The target is a bacterial macro domain-containing protein.

Target sequence: MKAKIRVRKSSLIDFTDVSAWVCFMPEDLKIEGDLNSAIIQSAGSELDEYIVDTFYKPKPGDVFHAPSFGAPVDHLFFAIIPEWEGGFNEEMQELSRCYRNCLELAKEKNVSDIAFPALGADKLKFPQNRAVRIALYAIIEEASAPLETVYIMCKDDKSYKSYIDKLTMLKEHRH

Starting nanobody binder, numbered sequentially along its chain: EVQLVESGGGLVQAGGSLRLSCVASGITISDDELAWYRQPPGNERDWVATIDKGSKFYADSVKGRFTVSRDNAKNTLYLQMNSLEPEDTATYYCWDLDEAIWGQGTLVTVSS

Modelled complex:
Amino acid sequence: MKAKIRVRKSSLIDFTDVSAWVCFMPEDLKIEGDLNSAIIQSAGSELDEYIVDTFYKPKPGDVFHAPSFGAPVDHLFFAIIPEWEGGFNEEMQELSRCYRNCLELAKEKNVSDIAFPALGADKLKFPQNRAVRIALYAIIEEASAPLETVYIMCKDDKSYKSYIDKLTMLKEHRH
Amino acid sequence: EVQLVESGGGLVQAGGSLRLSCVASGITISDDELAWYRQPPGNERDWVATIDKGSKFYADSVKGRFTVSRDNAKNTLYLQMNSLEPEDTATYYCWDLDEAIWGQGTLVTVSS
Repeated sequence: MKAKIRVRKSSLIDFTDVSAWVCFMPEDLKIEGDLNSAIIQSAGSELDEYIVDTFYKPKPGDVFHAPSFGAPVDHLFFAIIPEWEGGFNEEMQELSRCYRNCLELAKEKNVSDIAFPALGADKLKFPQNRAVRIALYAIIEEASAPLETVYIMCKDDKSYKSYIDKLTMLKEHRH
Repeated sequence: EVQLVESGGGLVQAGGSLRLSCVASGITISDDELAWYRQPPGNERDWVATIDKGSKFYADSVKGRFTVSRDNAKNTLYLQMNSLEPEDTATYYCWDLDEAIWGQGTLVTVSS
């Protein structure tokens, strides 16, 4: 049974009616941007130690699970994303693996609902239409029981419109 | 059989108001993510508004003028359109994102 897909306009950390948050991180695990900093702050210093102790030699496409600690969800997933270098270094496949591995690990943990932030990091420089397509194709294909709902959390109108329009287009093929 | 049926379209002068309805049958829409789209003559369908539980989202071109709402007891989605402009002329469709079902559309014509 396929999961429901919900596109919402809100910051991820303001959305606590969900079992799991996903945090996209670079390979070097450097915490950059307001969202990642807020996730780490919400969980507290125990998460910092957990990352150092358990996230061994991360590569693009890898997903690591962490307890939520102080954060108001049950699970945290850290997906290691590639930087966009023109599309010739398998960046699209690596990003697709981030979503697929997140969803697979969430199913193994019996997570019923999970929230992804919409990608918008300047360092990654993914063309927006490609990032949207990769996310939605992976979620539509991979999101199934025990997952009931997958959320995509967009911070602004432009990102929201991109995701809602693409999701609508993809679902129209069902007619 | 599952259907969405829009109504309330018509001819209105600029500055006027209309309220569109989308009545669902064969499904309960109370927990669904629902949207309004519009298709101007000769153009592609364009997103207008979405409602998901208590959250409402609007395209920049209609923000402040249009309000989406839902009456679960009547299994009906609404679009209140105020301060209408000629650029709002389009066929308006309701869309259930969860069931992947369009309505047949209702024509709104805004004259200057």

All structures and binding effects here are computed predictions, not measurements.

## Candidate 1: A100E

The starting nanobody is the first template, the design on which mutations are made. A100E changes a CDR3 alanine that grazes target K171 and H175. The predicted binding outlook is strongly negative. No reliable complex emerges, so the alanine stays. Despite the nearby lysine, the site may lack room for glutamate.

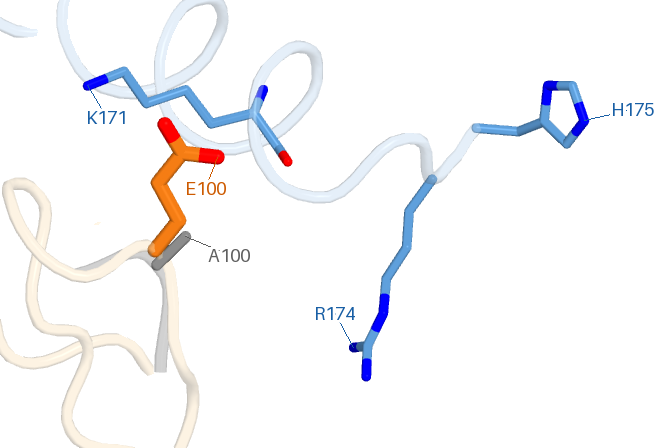
A100E near target K171 and H175, with the old side chain gray, the new one orange and target residues blue. These views use one predicted model apiece and draw its polar contacts as dashes; only those that persist from model to model count as bonds in the text.

## Candidate 2: L97V and A100P

In CDR3, L97 rests against target I164 and makes a backbone hydrogen bond to K171, which the binder's A100 also brushes. The modelled interface after L97V and A100P is much less stable. It has no dependable geometry. Valine's shorter reach or proline's rigidity could be responsible.

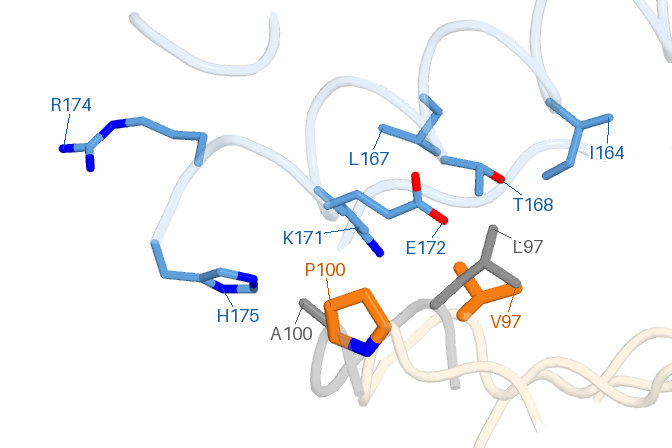
L97V and A100P beside target I164, K171 and H175.

## Candidate 3: T50Y and F57D

In CDR2, T50 hydrogen-bonds to target Y160, while F57 lies against target R8, K9 and Y160. If we introduce T50Y and F57D, we expect far looser binding. The binder's placement becomes uncertain, perhaps through crowding at position 50 or the cost of burying a charge at 57.

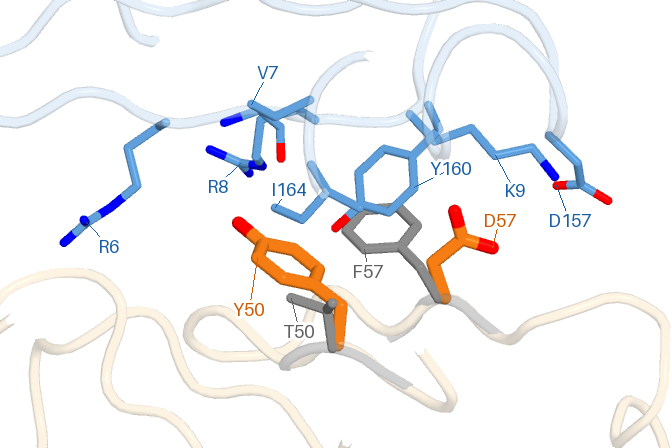
T50Y and F57D, overlaid on the template's pose, near target R8, K9 and Y160.

## Candidate 4: D31W and F57Y

D31 in CDR1 makes a backbone hydrogen bond to target R6, and F57 covers target R8, K9 and Y160. D31W with F57Y is predicted to render the binder much less potent. With no credible complex to inspect, the cause remains open, although tryptophan is the more drastic change.

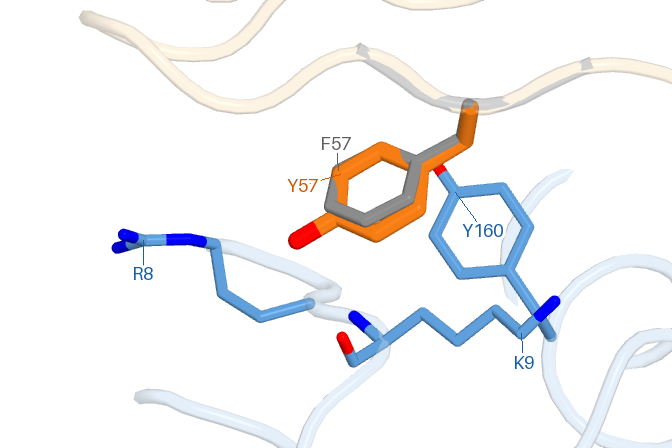
F57Y, overlaid on the template's pose, beside target R8, K9 and Y160.

## Candidate 5: Y58R and L97F

Y58 in CDR2 skims target D157, and L97 meets target I164 and K171. Predicted binding strength for the Y58R, L97F variant is far higher than for the template. F97 keeps the backbone bond to K171 and spreads across I164, L167 and T168 of the target helix, although binder W102 stops packing against target E172. R58 finds no lasting partner. The ring's broader nonpolar contact is thus the likelier explanation, but neither mutation is tested alone. Both enter the template.

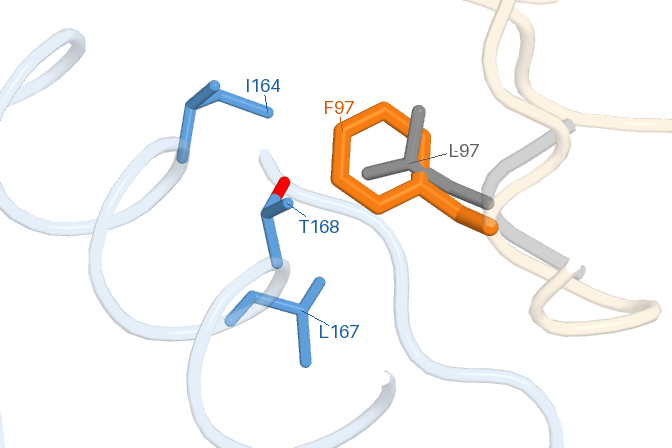
L97F against target I164, L167 and T168.

## Candidate 6: F57P and D98E

F57 contacts target R8, K9 and Y160, and D98 in CDR3 forms a salt bridge with target R6. Incorporating F57P and D98E is expected to leave affinity about the same. E98 preserves the bridge, and P57 still touches target K9 and Y160, while gains and losses elsewhere may cancel. An aromatic ring at 57 appears dispensable. The template is unchanged.

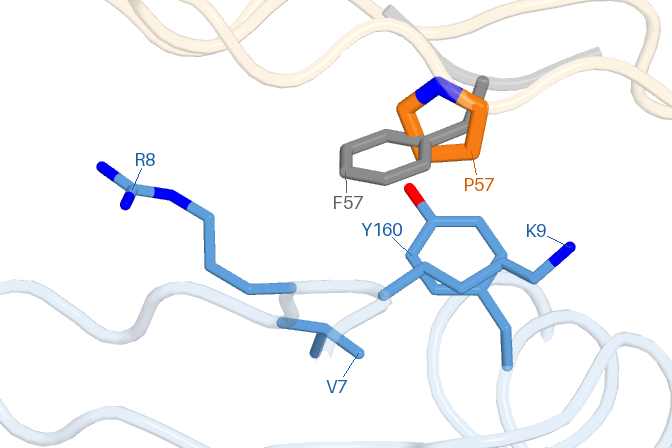
F57P beside target R8, K9 and Y160.

## Candidate 7: D52W and K53Y

In CDR2, D52 forms salt bridges with target R6 and R8, whereas its neighbour K53 has no regular partner. The computed outlook for D52W with K53Y is strongly negative. The binder adopts a different pose, with W52 against target R133, I134 and Y137, and Y53 just reaching target M92. Trading the acid for a bulky ring plausibly undermines the original site.

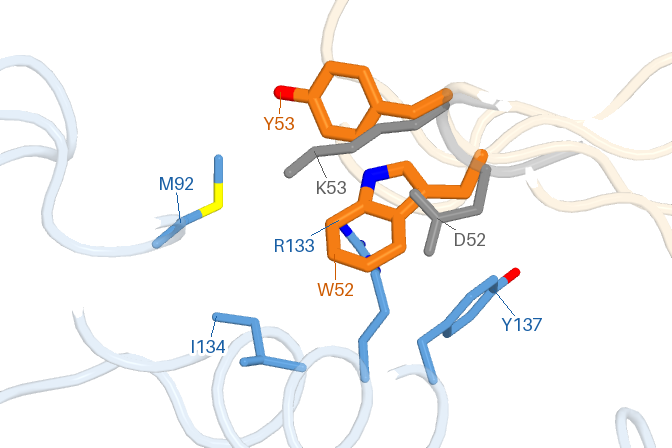
D52W and K53Y near target M92, R133, I134 and Y137, with the old binder overlaid on the new pose.

## Candidate 8: D31E and D52Q

D31 bonds through its backbone to target R6, and D52 pairs with target R6 and R8. After D31E and D52Q, the interface is predicted to be far less stable. No well-defined complex remains. Neutral glutamine cannot form salt bridges, though the longer acid at 31 may also contribute.

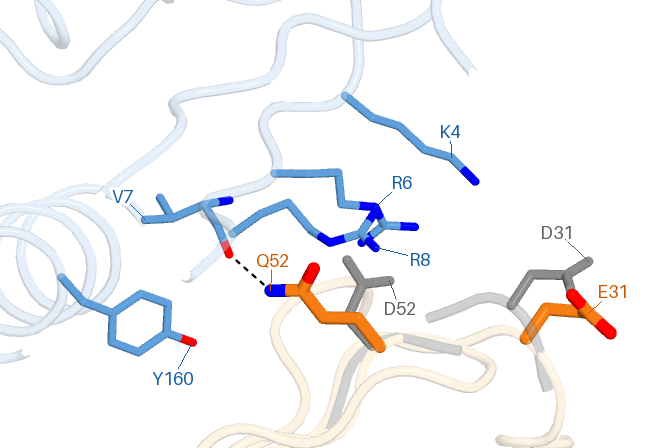
D31E and D52Q near target K4, R6 and R8.

## Candidate 9: D31V

This mutation alters only D31, the backbone partner of target R6. If we introduce D31V, the prediction is much looser binding. The backbone bond survives, but binder W95 loses its hydrogen bond to target T168, and binder D46 approaches the like-charged target D165. Other contacts are gained, so these shifts do not clearly explain so large a loss.

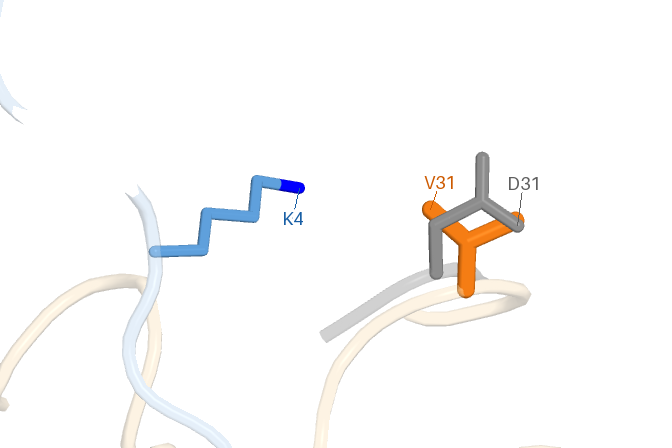
D31V near target K4.

## Candidate 10: E33D and K56T

E33 in CDR1 leans on target R6, while K56 in CDR2 makes no persistent contact. E33D with K56T renders the binder more potent in the prediction. D33 still touches target R6 and adds a salt bridge to R8. Binder D52 also settles against R8, giving up its bridge to R6, and T56 remains unengaged. The shorter acid may suit this arginine pair better, though its effect is not isolated. Both mutations join the template.

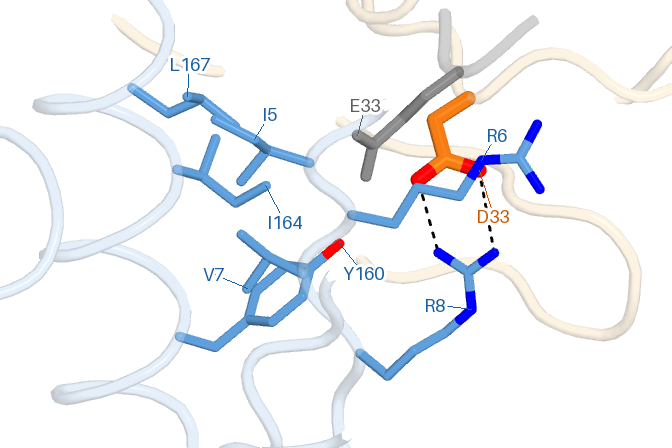
E33D beside target R6 and R8.

## Candidate 11: F97M

F97 now sits on target I164 and L167, its backbone bonded to K171. Computed binding strength for the F97M variant is far lower than for the template. Methionine keeps these contacts and adds packing with target T168 and K171, but binder D33 loses its bridge to target R8. A rigid ring may seat the binder better than a flexible chain.

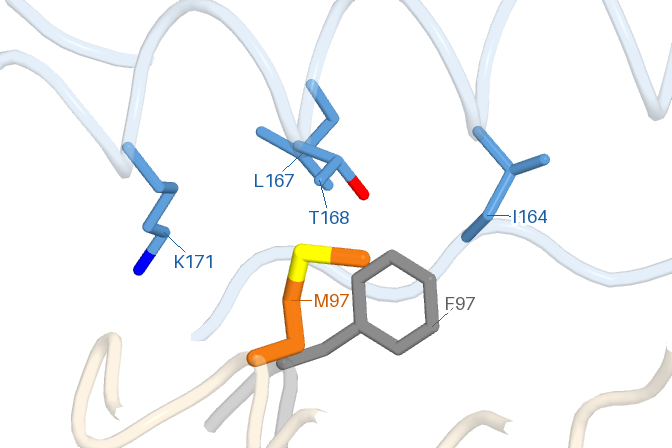
F97M among target I164, L167, T168 and K171.

## Candidate 12: D98N

Binder D98 pairs with target R6. Incorporating D98N is predicted to reduce affinity. N98 loses the salt bridge and only brushes target K4. Since asparagine is nearly the same size, charge probably matters here, and a new bridge from binder D33 to R6 apparently cannot compensate.

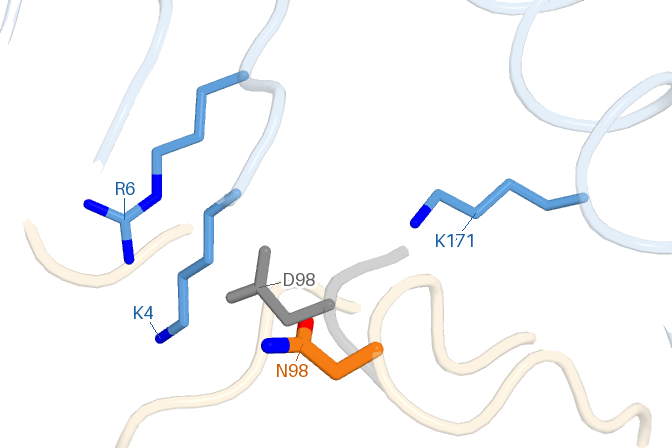
D98N near target K4, R6 and K171.

## Candidate 13: D31W and T50L

D31 holds its backbone bond to target R6, and T50 rests on target Y160. The modelled outlook for D31W with T50L is strongly negative. The binder cannot be placed reliably. Every candidate replacing D31 so far fares poorly, which casts suspicion on tryptophan without clearing leucine.

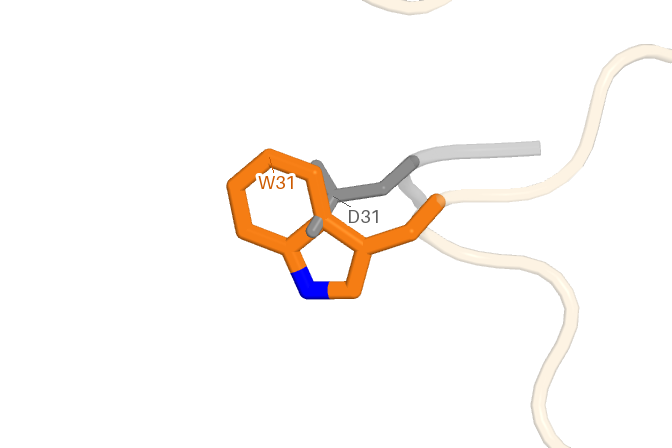
D31W, with no target residue close enough to draw.

## Candidate 14: F57Y and F97G

F57 touches target K9 and Y160, and F97 covers target I164 and L167. The computed interface after F57Y and F97G is plausibly less stable. Y57 gains contact with target R8 and a hydrogen bond to the K9 backbone. G97 retains only its backbone bond, however, and binder D33 loses its bridge to target R8. The losses probably outweigh what tyrosine adds.

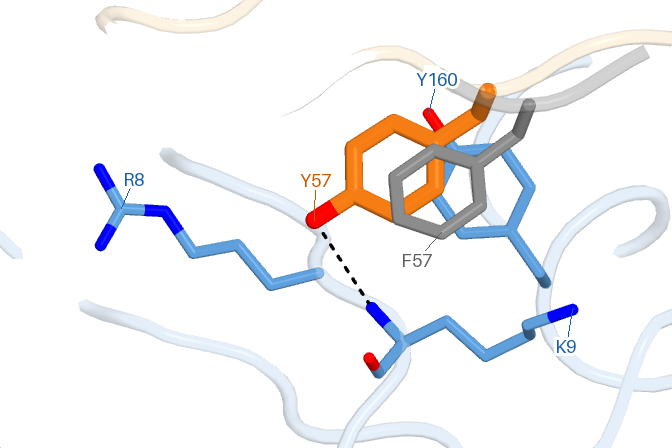
F57Y beside target R8, K9 and Y160.

## Candidate 15: T50S and F57S

Binder T50 and F57 both lie against target Y160, and F57 also reaches target K9. If we introduce T50S and F57S, we expect looser binding. Both serines touch Y160, and S50 hydrogen-bonds to it, but the K9 contact disappears, as does the bridge from binder D33 to target R8. Two small side chains may underfill this patch.

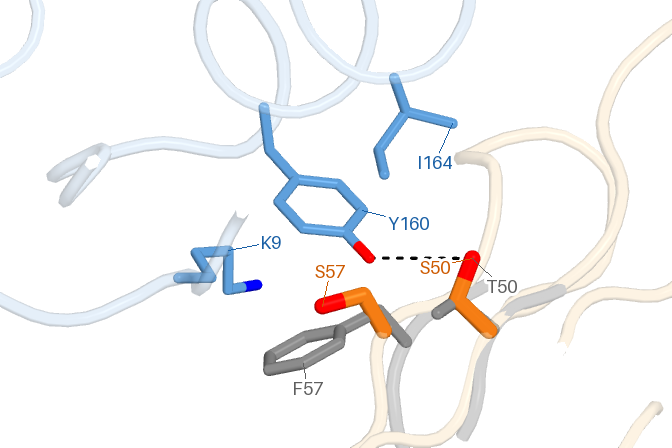
T50S and F57S near target K9, Y160 and I164.

## Candidate 16: F57N

Here F57, lying against target K9 and Y160, changes alone. F57N is predicted to render the binder more potent. N57 keeps both contacts, so a compact amide evidently can serve here. The only new feature is binder K63 nearing the like-charged target K9, leaving the gain unexplained. The mutation enters the template.

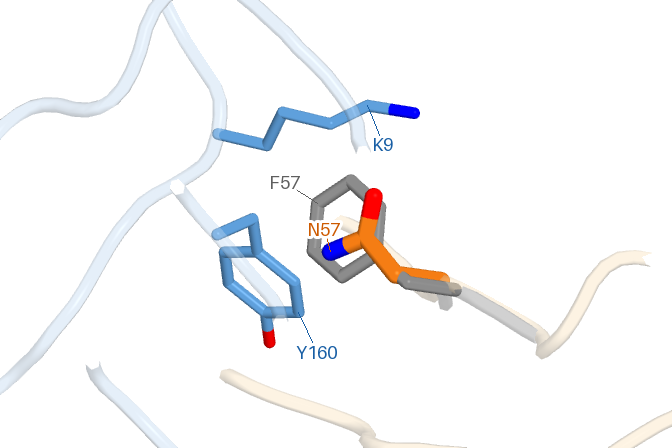
F57N beside target K9 and Y160.

## The resulting design

Candidate 16 is the best overall. It carries E33D, K56T, F57N, Y58R and L97F, with a confidently modelled interface and far better predicted binding than the starting nanobody.

Final sequence: EVQLVESGGGLVQAGGSLRLSCVASGITISDDDLAWYRQPPGNERDWVATIDKGSTNRADSVKGRFTVSRDNAKNTLYLQMNSLEPEDTATYYCWDFDEAIWGQGTLVTVSS

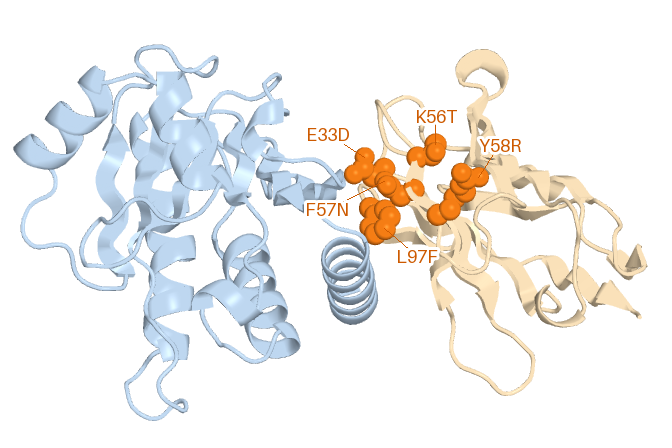
The final complex, with the target pale blue, the binder pale orange and the mutated side chains as orange spheres.

## What the target wants

Along the target strand bearing R6 and R8, the predictions favor acids on the binder: aspartates at 33 and 52, and a negative charge at 98. Against target I164 and L167, they favor phenylalanine at 97. At 57, asparagine does best, touching both target K9 and Y160. The binder's Y37, R45, W47, W95 and W102 complete the helix contact through aromatic packing, hydrogen bonds and a salt bridge, though none is varied.

The predictions also favor keeping D31, a small A100 and, less certainly, T50. They argue against neutralizing the acids that face the arginines, removing the ring at 97, or adding bulk at 31, 50 or 52, although much of that evidence comes from paired mutations.